# Substitutions in a minibinder against RNA polymerase subunit sigma-24

The target was RNA polymerase subunit sigma-24 from unclassified Elusimicrobiota, possibly a single domain of it: MDFAELYDRYFDKVYNYVRYHVRLAAEADDVTGRIFEAALRGYETYDQARGPAQGWLFGIARNAVADWARGRNRRGEVSLDDAPEPADRDPRPPDALERKEERARLLDAIAGLDERSRDIIALKFSSGMNNREIAGLTGLGESNVGIIIFRAVKRMQADLEGGKI

The starting design was a 67-residue minibinder: MLTAKELLKILDEIIDGFIDFASEFDEFKKSKDYSEEEKKKIKEIDKEMDEVNKILIKLHNKLEKLL

The site centred on a target helix that offered hydrophobic I147, I148 and F150, with polar S143 and N144 toward one end and positively charged R151, K154 and R155 toward the other. Nearby lay R116 and a loop containing G139, L140 and G141. Throughout, residues numbered above 100 belong to the target and the rest to the binder. Every structure was modelled and every binding outcome predicted from those models, with nothing measured.

The binder's first helix set I15 and I19 against the hydrophobic patch, while D16 and D20 paired with target arginines. Its second helix ran from D50, beside S143, to E64, beside K154. A script chose the substitutions, making each mutant from the best design so far.

1. When D16->P and I57->T were introduced, predicted binding weakened sharply. D16 had formed salt bridges with R151 and R155, and I57 had rested against I147 and F150, but the mutant could not be placed reliably on the target. Proline removes the charge and tends to break helices, while threonine offers less hydrophobic surface, so either could have been responsible.

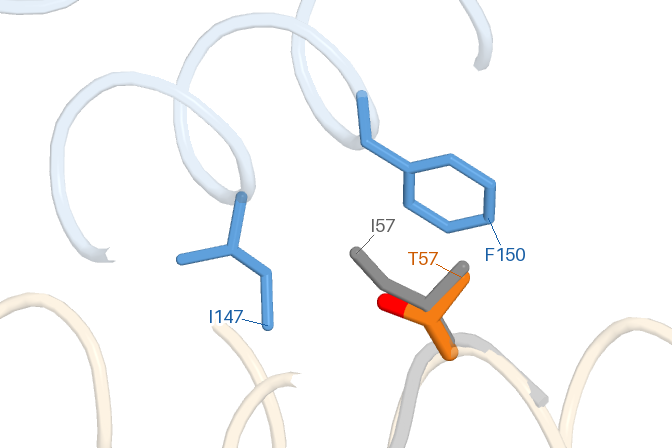
I57->T near target I147 and F150, overlaid on the earlier pose, with the old side chain gray, the new one orange and target residues blue. Only one of the repeated predictions is pictured each time, with dashes for its possible hydrogen bonds; the text counts only contacts that most of the models share.

2. Introduced into the starting design, I19->L and D26->N were a large setback for predicted binding. I19 had nestled among I147, I148 and R151, while D26 had touched L140 and hydrogen-bonded to the G141 backbone. Both substitutions were conservative, one moving a branch and the other removing a charge, yet together they left no dependable model of the complex.

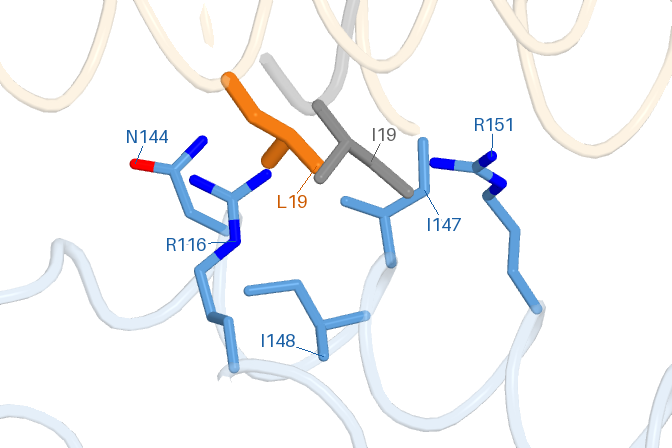
I19->L beside target I147, I148 and R151.

3. With E64->K, predicted binding was weakened. E64, on the second helix, had made a salt bridge with K154, and the mutant's position on the target became uncertain. Reversing the charge probably turned an attraction into a repulsion.

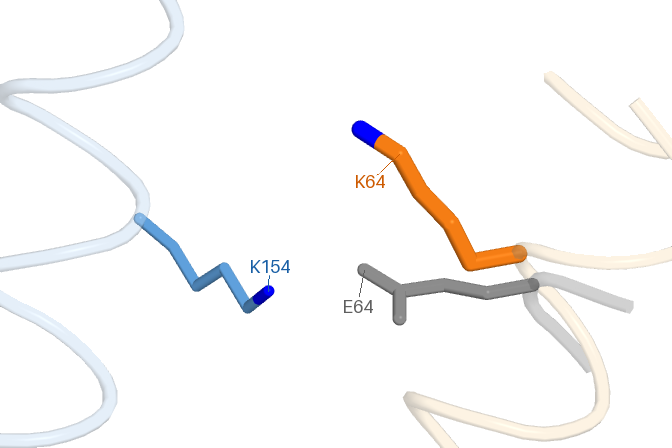
E64->K beside target K154.

4. The mutant carrying D26->R and N61->Y was set against the starting design, and its predicted binding was about the same. R26 stayed against L140 but gave up the G141 backbone bond, while Y61 leaned on F150, which asparagine had only grazed. N144 lost its contacts with A22 and S23 and gained a hydrogen bond from N53. Gains and losses may have cancelled, and neither substitution was kept.

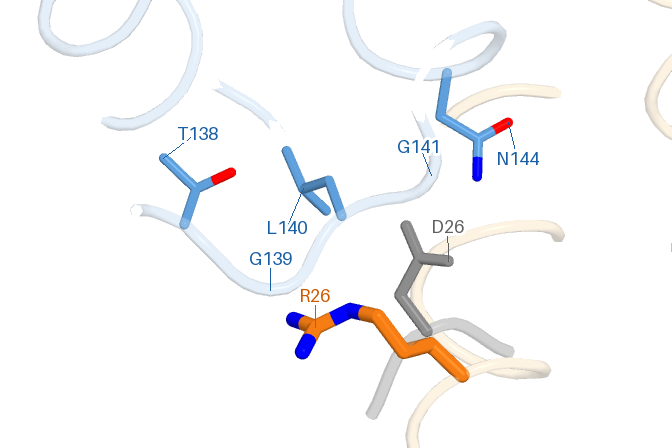
D26->R near target L140, G141 and N144.

5. Once D16->Q and S23->E went in, computed binding weakened. Q16 hydrogen-bonded to R151 but could not form the salt bridges of D16. E23 traded serine's hydrogen bonds to R116 and N144 for an R116 salt bridge and contact with L140. D12 now paired with R155 and N61 reached F150, apparently without making up for the losses.

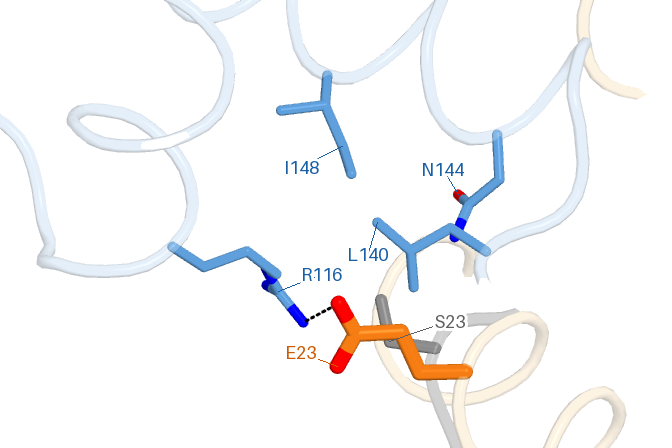
S23->E near target R116, L140 and N144.

6. Introduced together, D12->W and D50->S were an improvement for predicted binding, and this mutant became the best design so far. W12, on the first helix, lay against R151 as aspartate had, while S50 lost the hydrogen bond to S143 and scarcely reached it. A broad aromatic ring can stack well on arginine, which may have helped, although the contacts did not settle which substitution mattered.

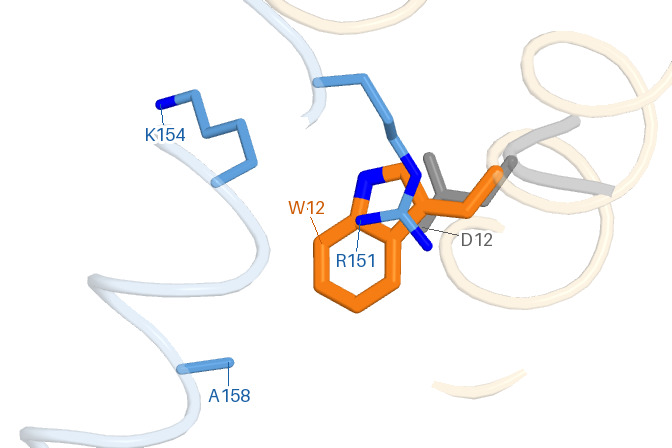
D12->W near target R151, K154 and A158.

7. When D26->F and M49->R were added to that design, predicted binding was greatly weakened. D26 had touched L140 and hydrogen-bonded to the G141 backbone and, in this design, N144, whereas M49 had only brushed S143. No trustworthy arrangement emerged for the mutant. Phenylalanine's side chain cannot make those hydrogen bonds, but the new arginine might also have been unwelcome at a positively charged site.

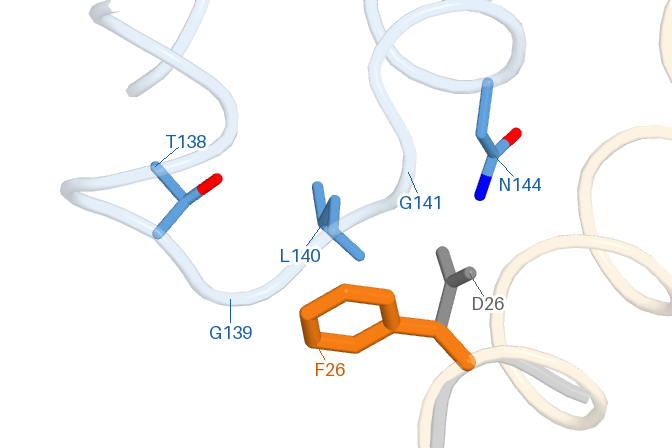
D26->F, overlaid on the earlier pose, near target L140, G141 and N144.

8. Compared with the best design so far, the D16->E and K30->R mutant was far inferior in predicted binding. D16 had bridged R151 and R155, and K30 had been just within reach of G139. Both charges were preserved, so side-chain length or shape may have mattered, but the modelled complex was too uncertain to show how.

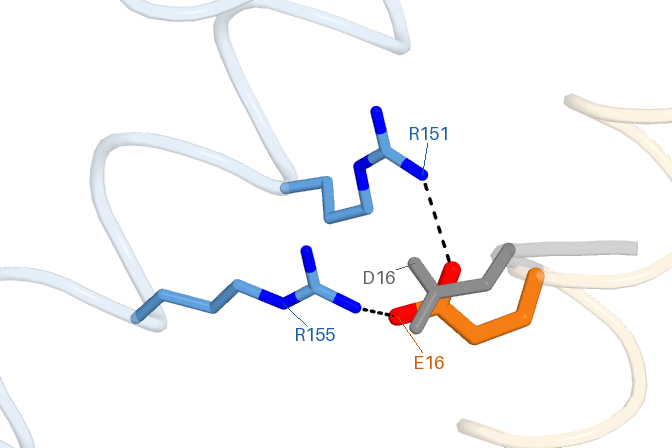
D16->E beside target R151 and R155.

9. When I19->F was introduced alone, predicted binding fell steeply. Isoleucine had fitted against I147, I148 and R151 in the middle of the interface, and the mutant had no convincing placement. Since phenylalanine is also hydrophobic, the likely problem was fitting a large, rigid ring into that space.

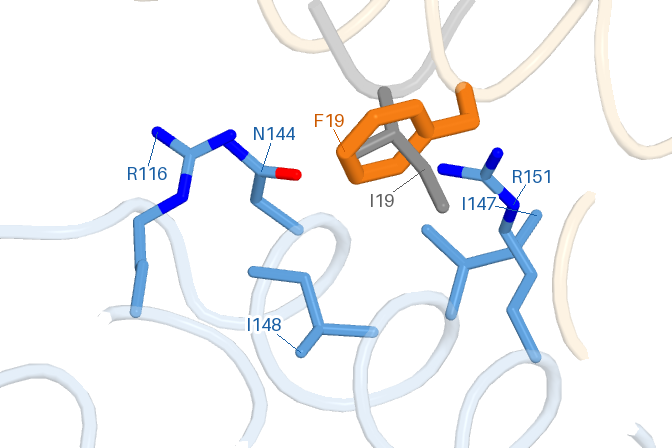
I19->F beside target I147, I148 and R151.

10. The pair A22->L and D26->A was a setback for modelled binding. L22 touched N144 as alanine had, while A26 hardly reached L140 and lost the hydrogen bonds to G141 and N144. S23 also let go of N144. New hydrogen bonds from S50 to S143 and from N53 to N144 seemingly did not compensate for the first helix's looser hold.

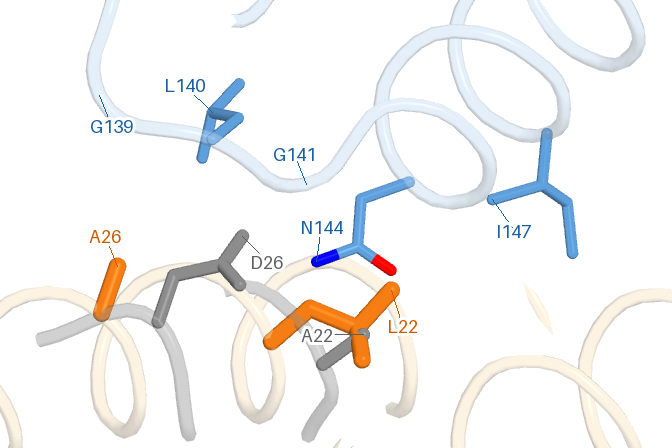
D26->A and A22->L near target L140, G141 and N144.

11. With S23->D and S50->A, predicted binding was left essentially unchanged, and the pair was not carried forward. D23 replaced serine's hydrogen bonds with a salt bridge to R116, but D20 lost its own, suggesting that the arginine had simply changed partners. The packing of A22 against N144 and D26 against L140 also disappeared. A50, like serine, only skimmed S143.

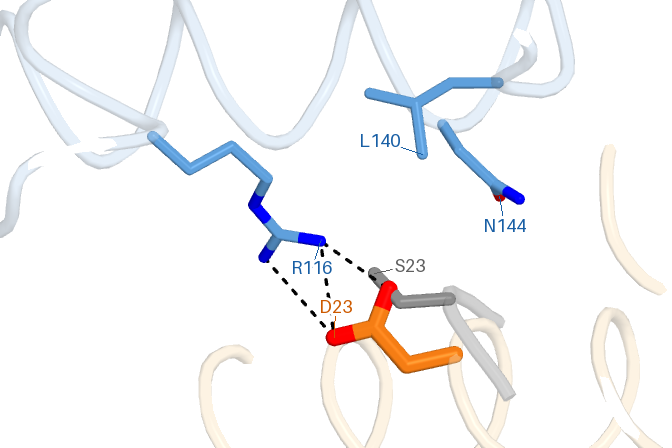
S23->D near target R116, L140 and N144.

12. Set against the best design so far, the I57->R mutant was inferior in predicted binding. Arginine maintained this second-helix position's contact with F150 and added a hydrogen bond to the G146 backbone. That bond was perhaps outweighed by the cost of putting a flexible, charged side chain where compact isoleucine had covered a hydrophobic surface.

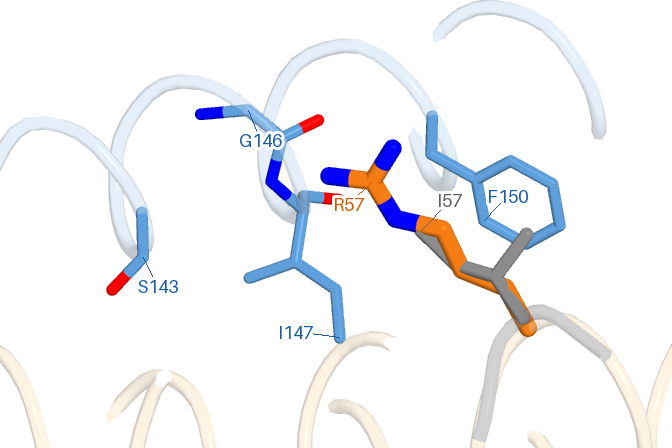
I57->R near target G146, I147 and F150.

13. When I15->F was introduced, computed binding stayed about the same. The ring kept contact with I147 and exchanged R151 for F150. Elsewhere, W12 reached K154 and L56 came away from I147. This first-helix position seemed to accommodate extra bulk without profiting from it, and I15 was retained.

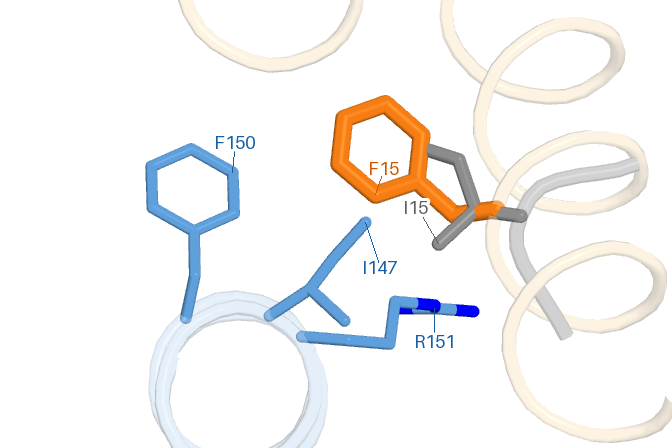
I15->F beside target I147, F150 and R151.

14. Introduced into the second helix, V52->I and N53->S were an improvement for predicted binding, and both were kept. Position 52 had no lasting contact with the target before or after. S53 gave up asparagine's hydrogen bonds to S143 but stayed against I147, which the binder's F18 now reached as well. The smaller serine may have allowed closer packing, or isoleucine may have steadied the binder itself.

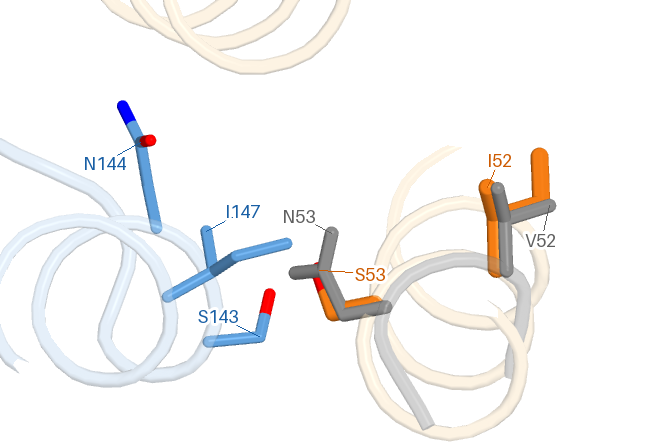
N53->S and V52->I with target S143, N144 and I147.

15. When S23->T was added to this new best design, predicted binding was improved, and the substitution was carried forward. Threonine kept the hydrogen bond to N144, lost the one to R116 and gained contact with L140, while W12 picked up I165. The added methyl group probably supplied hydrophobic contact while leaving a hydroxyl available for N144.

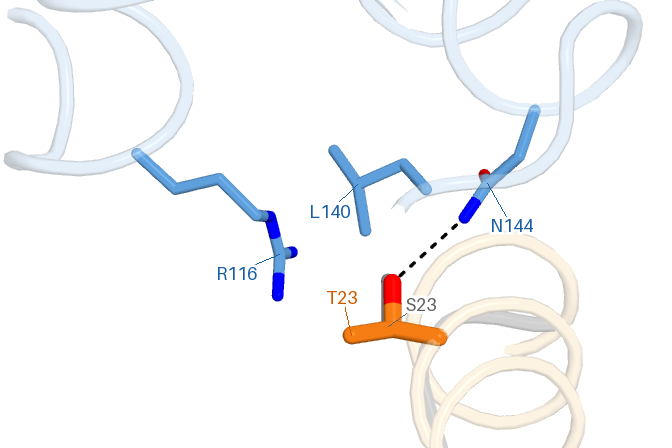
S23->T near target R116, L140 and N144.

16. The I19->V and H60->Q mutant was set against the T23 design, and its predicted binding was far inferior. V19 still touched I147, I148 and R151, and T23 gained a hydrogen bond to R116. Q60 kept histidine's contact with F150 but not with K154. Valine may have underfilled the central space despite having the same neighbours, though its effect could not be separated from glutamine's.

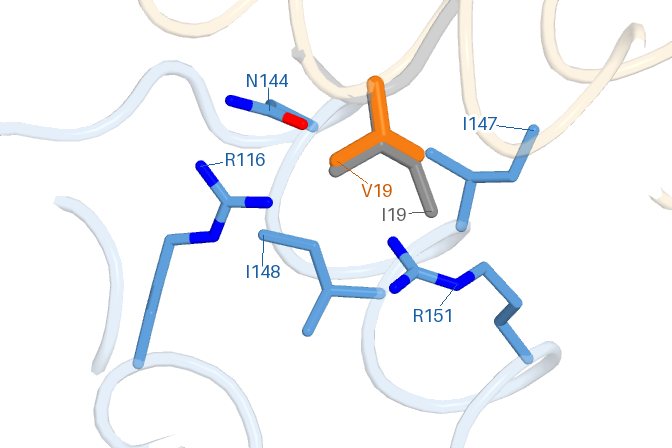
I19->V beside target I147, I148 and R151.

17. After D20->E and E64->H were introduced, modelled binding weakened greatly. D20 had paired with R116 and E64 with K154, and neither replacement held a consistent contact. W12 shifted from I165 to F150 and K154, I15 left R151, and T23 bonded to R116. Losing salt bridges on both helices was the likely cause, and retaining the negative charge at position 20 had not preserved its pairing.

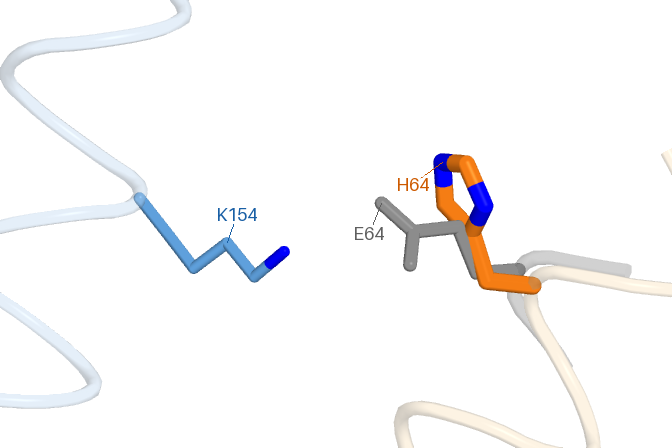
E64->H with target K154.

18. Together, W12->Y and T23->E were a setback for predicted binding. Y12 remained against R151 but no longer reached I165. E23 formed a salt bridge with R116 at the expense of threonine's contacts with L140 and N144. As in mutant 5, glutamate at position 23 accompanied a poorer prediction, but in neither case was it tested alone.

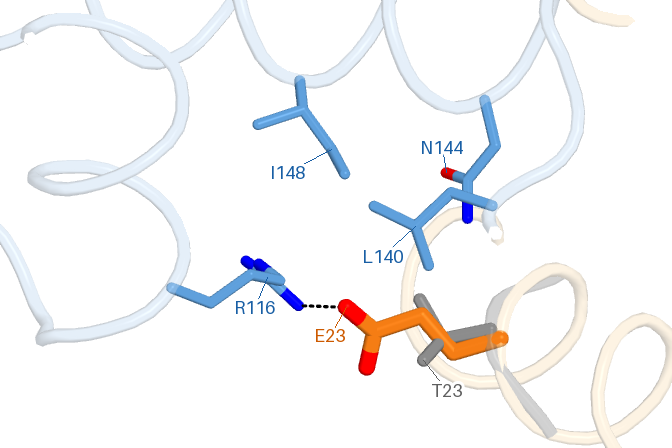
T23->E near target R116, L140 and N144.

The best design overall was mutant 15, which carried D12->W, S23->T, D50->S, V52->I and N53->S: MLTAKELLKILWEIIDGFIDFATEFDEFKKSKDYSEEEKKKIKEIDKEMSEISKILIKLHNKLEKLL

It was predicted to bind far better than the starting design, and its interface was modelled with confidence.

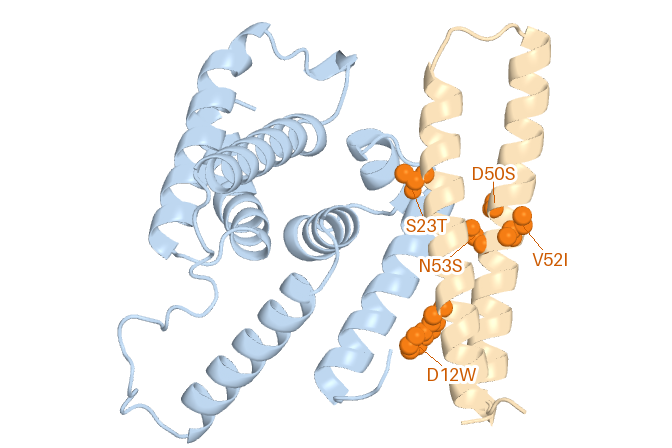
The final complex, with the target pale blue, the binder pale orange and side chains that differ from the start as orange spheres.

Taken together, the predictions favored a closely fitted hydrophobic centre. Binder I15, F18, I19, L56 and I57 gathered around target I147, with I57 and H60 covering F150. Position 19 did best as isoleucine: phenylalanine alone was very damaging, and leucine and valine each appeared in very poor double mutants. Position 15 tolerated a ring, whereas position 57 preferred isoleucine to arginine.

Around that centre, the predictions favored acidic side chains facing the target's basic ones: D16 for R151 and R155, D20 for R116, and E64 for K154. Near the target loop they favored T23, which served both L140 and N144, and the final design also held hydrogen bonds from D26 and K30 to the loop backbone. Tryptophan at 12, serines at 50 and 53 and isoleucine at 52 were favored too, though only tested in pairs.

The predictions argued against reversing the charge at 64 and, less directly, against replacing D16 or D20, even with glutamate. An acid at 23 brought no expected benefit in any combination tried, despite its salt bridge. The favored binder kept its central isoleucine and its existing charge pairs, and added modest hydrophobic contact around them.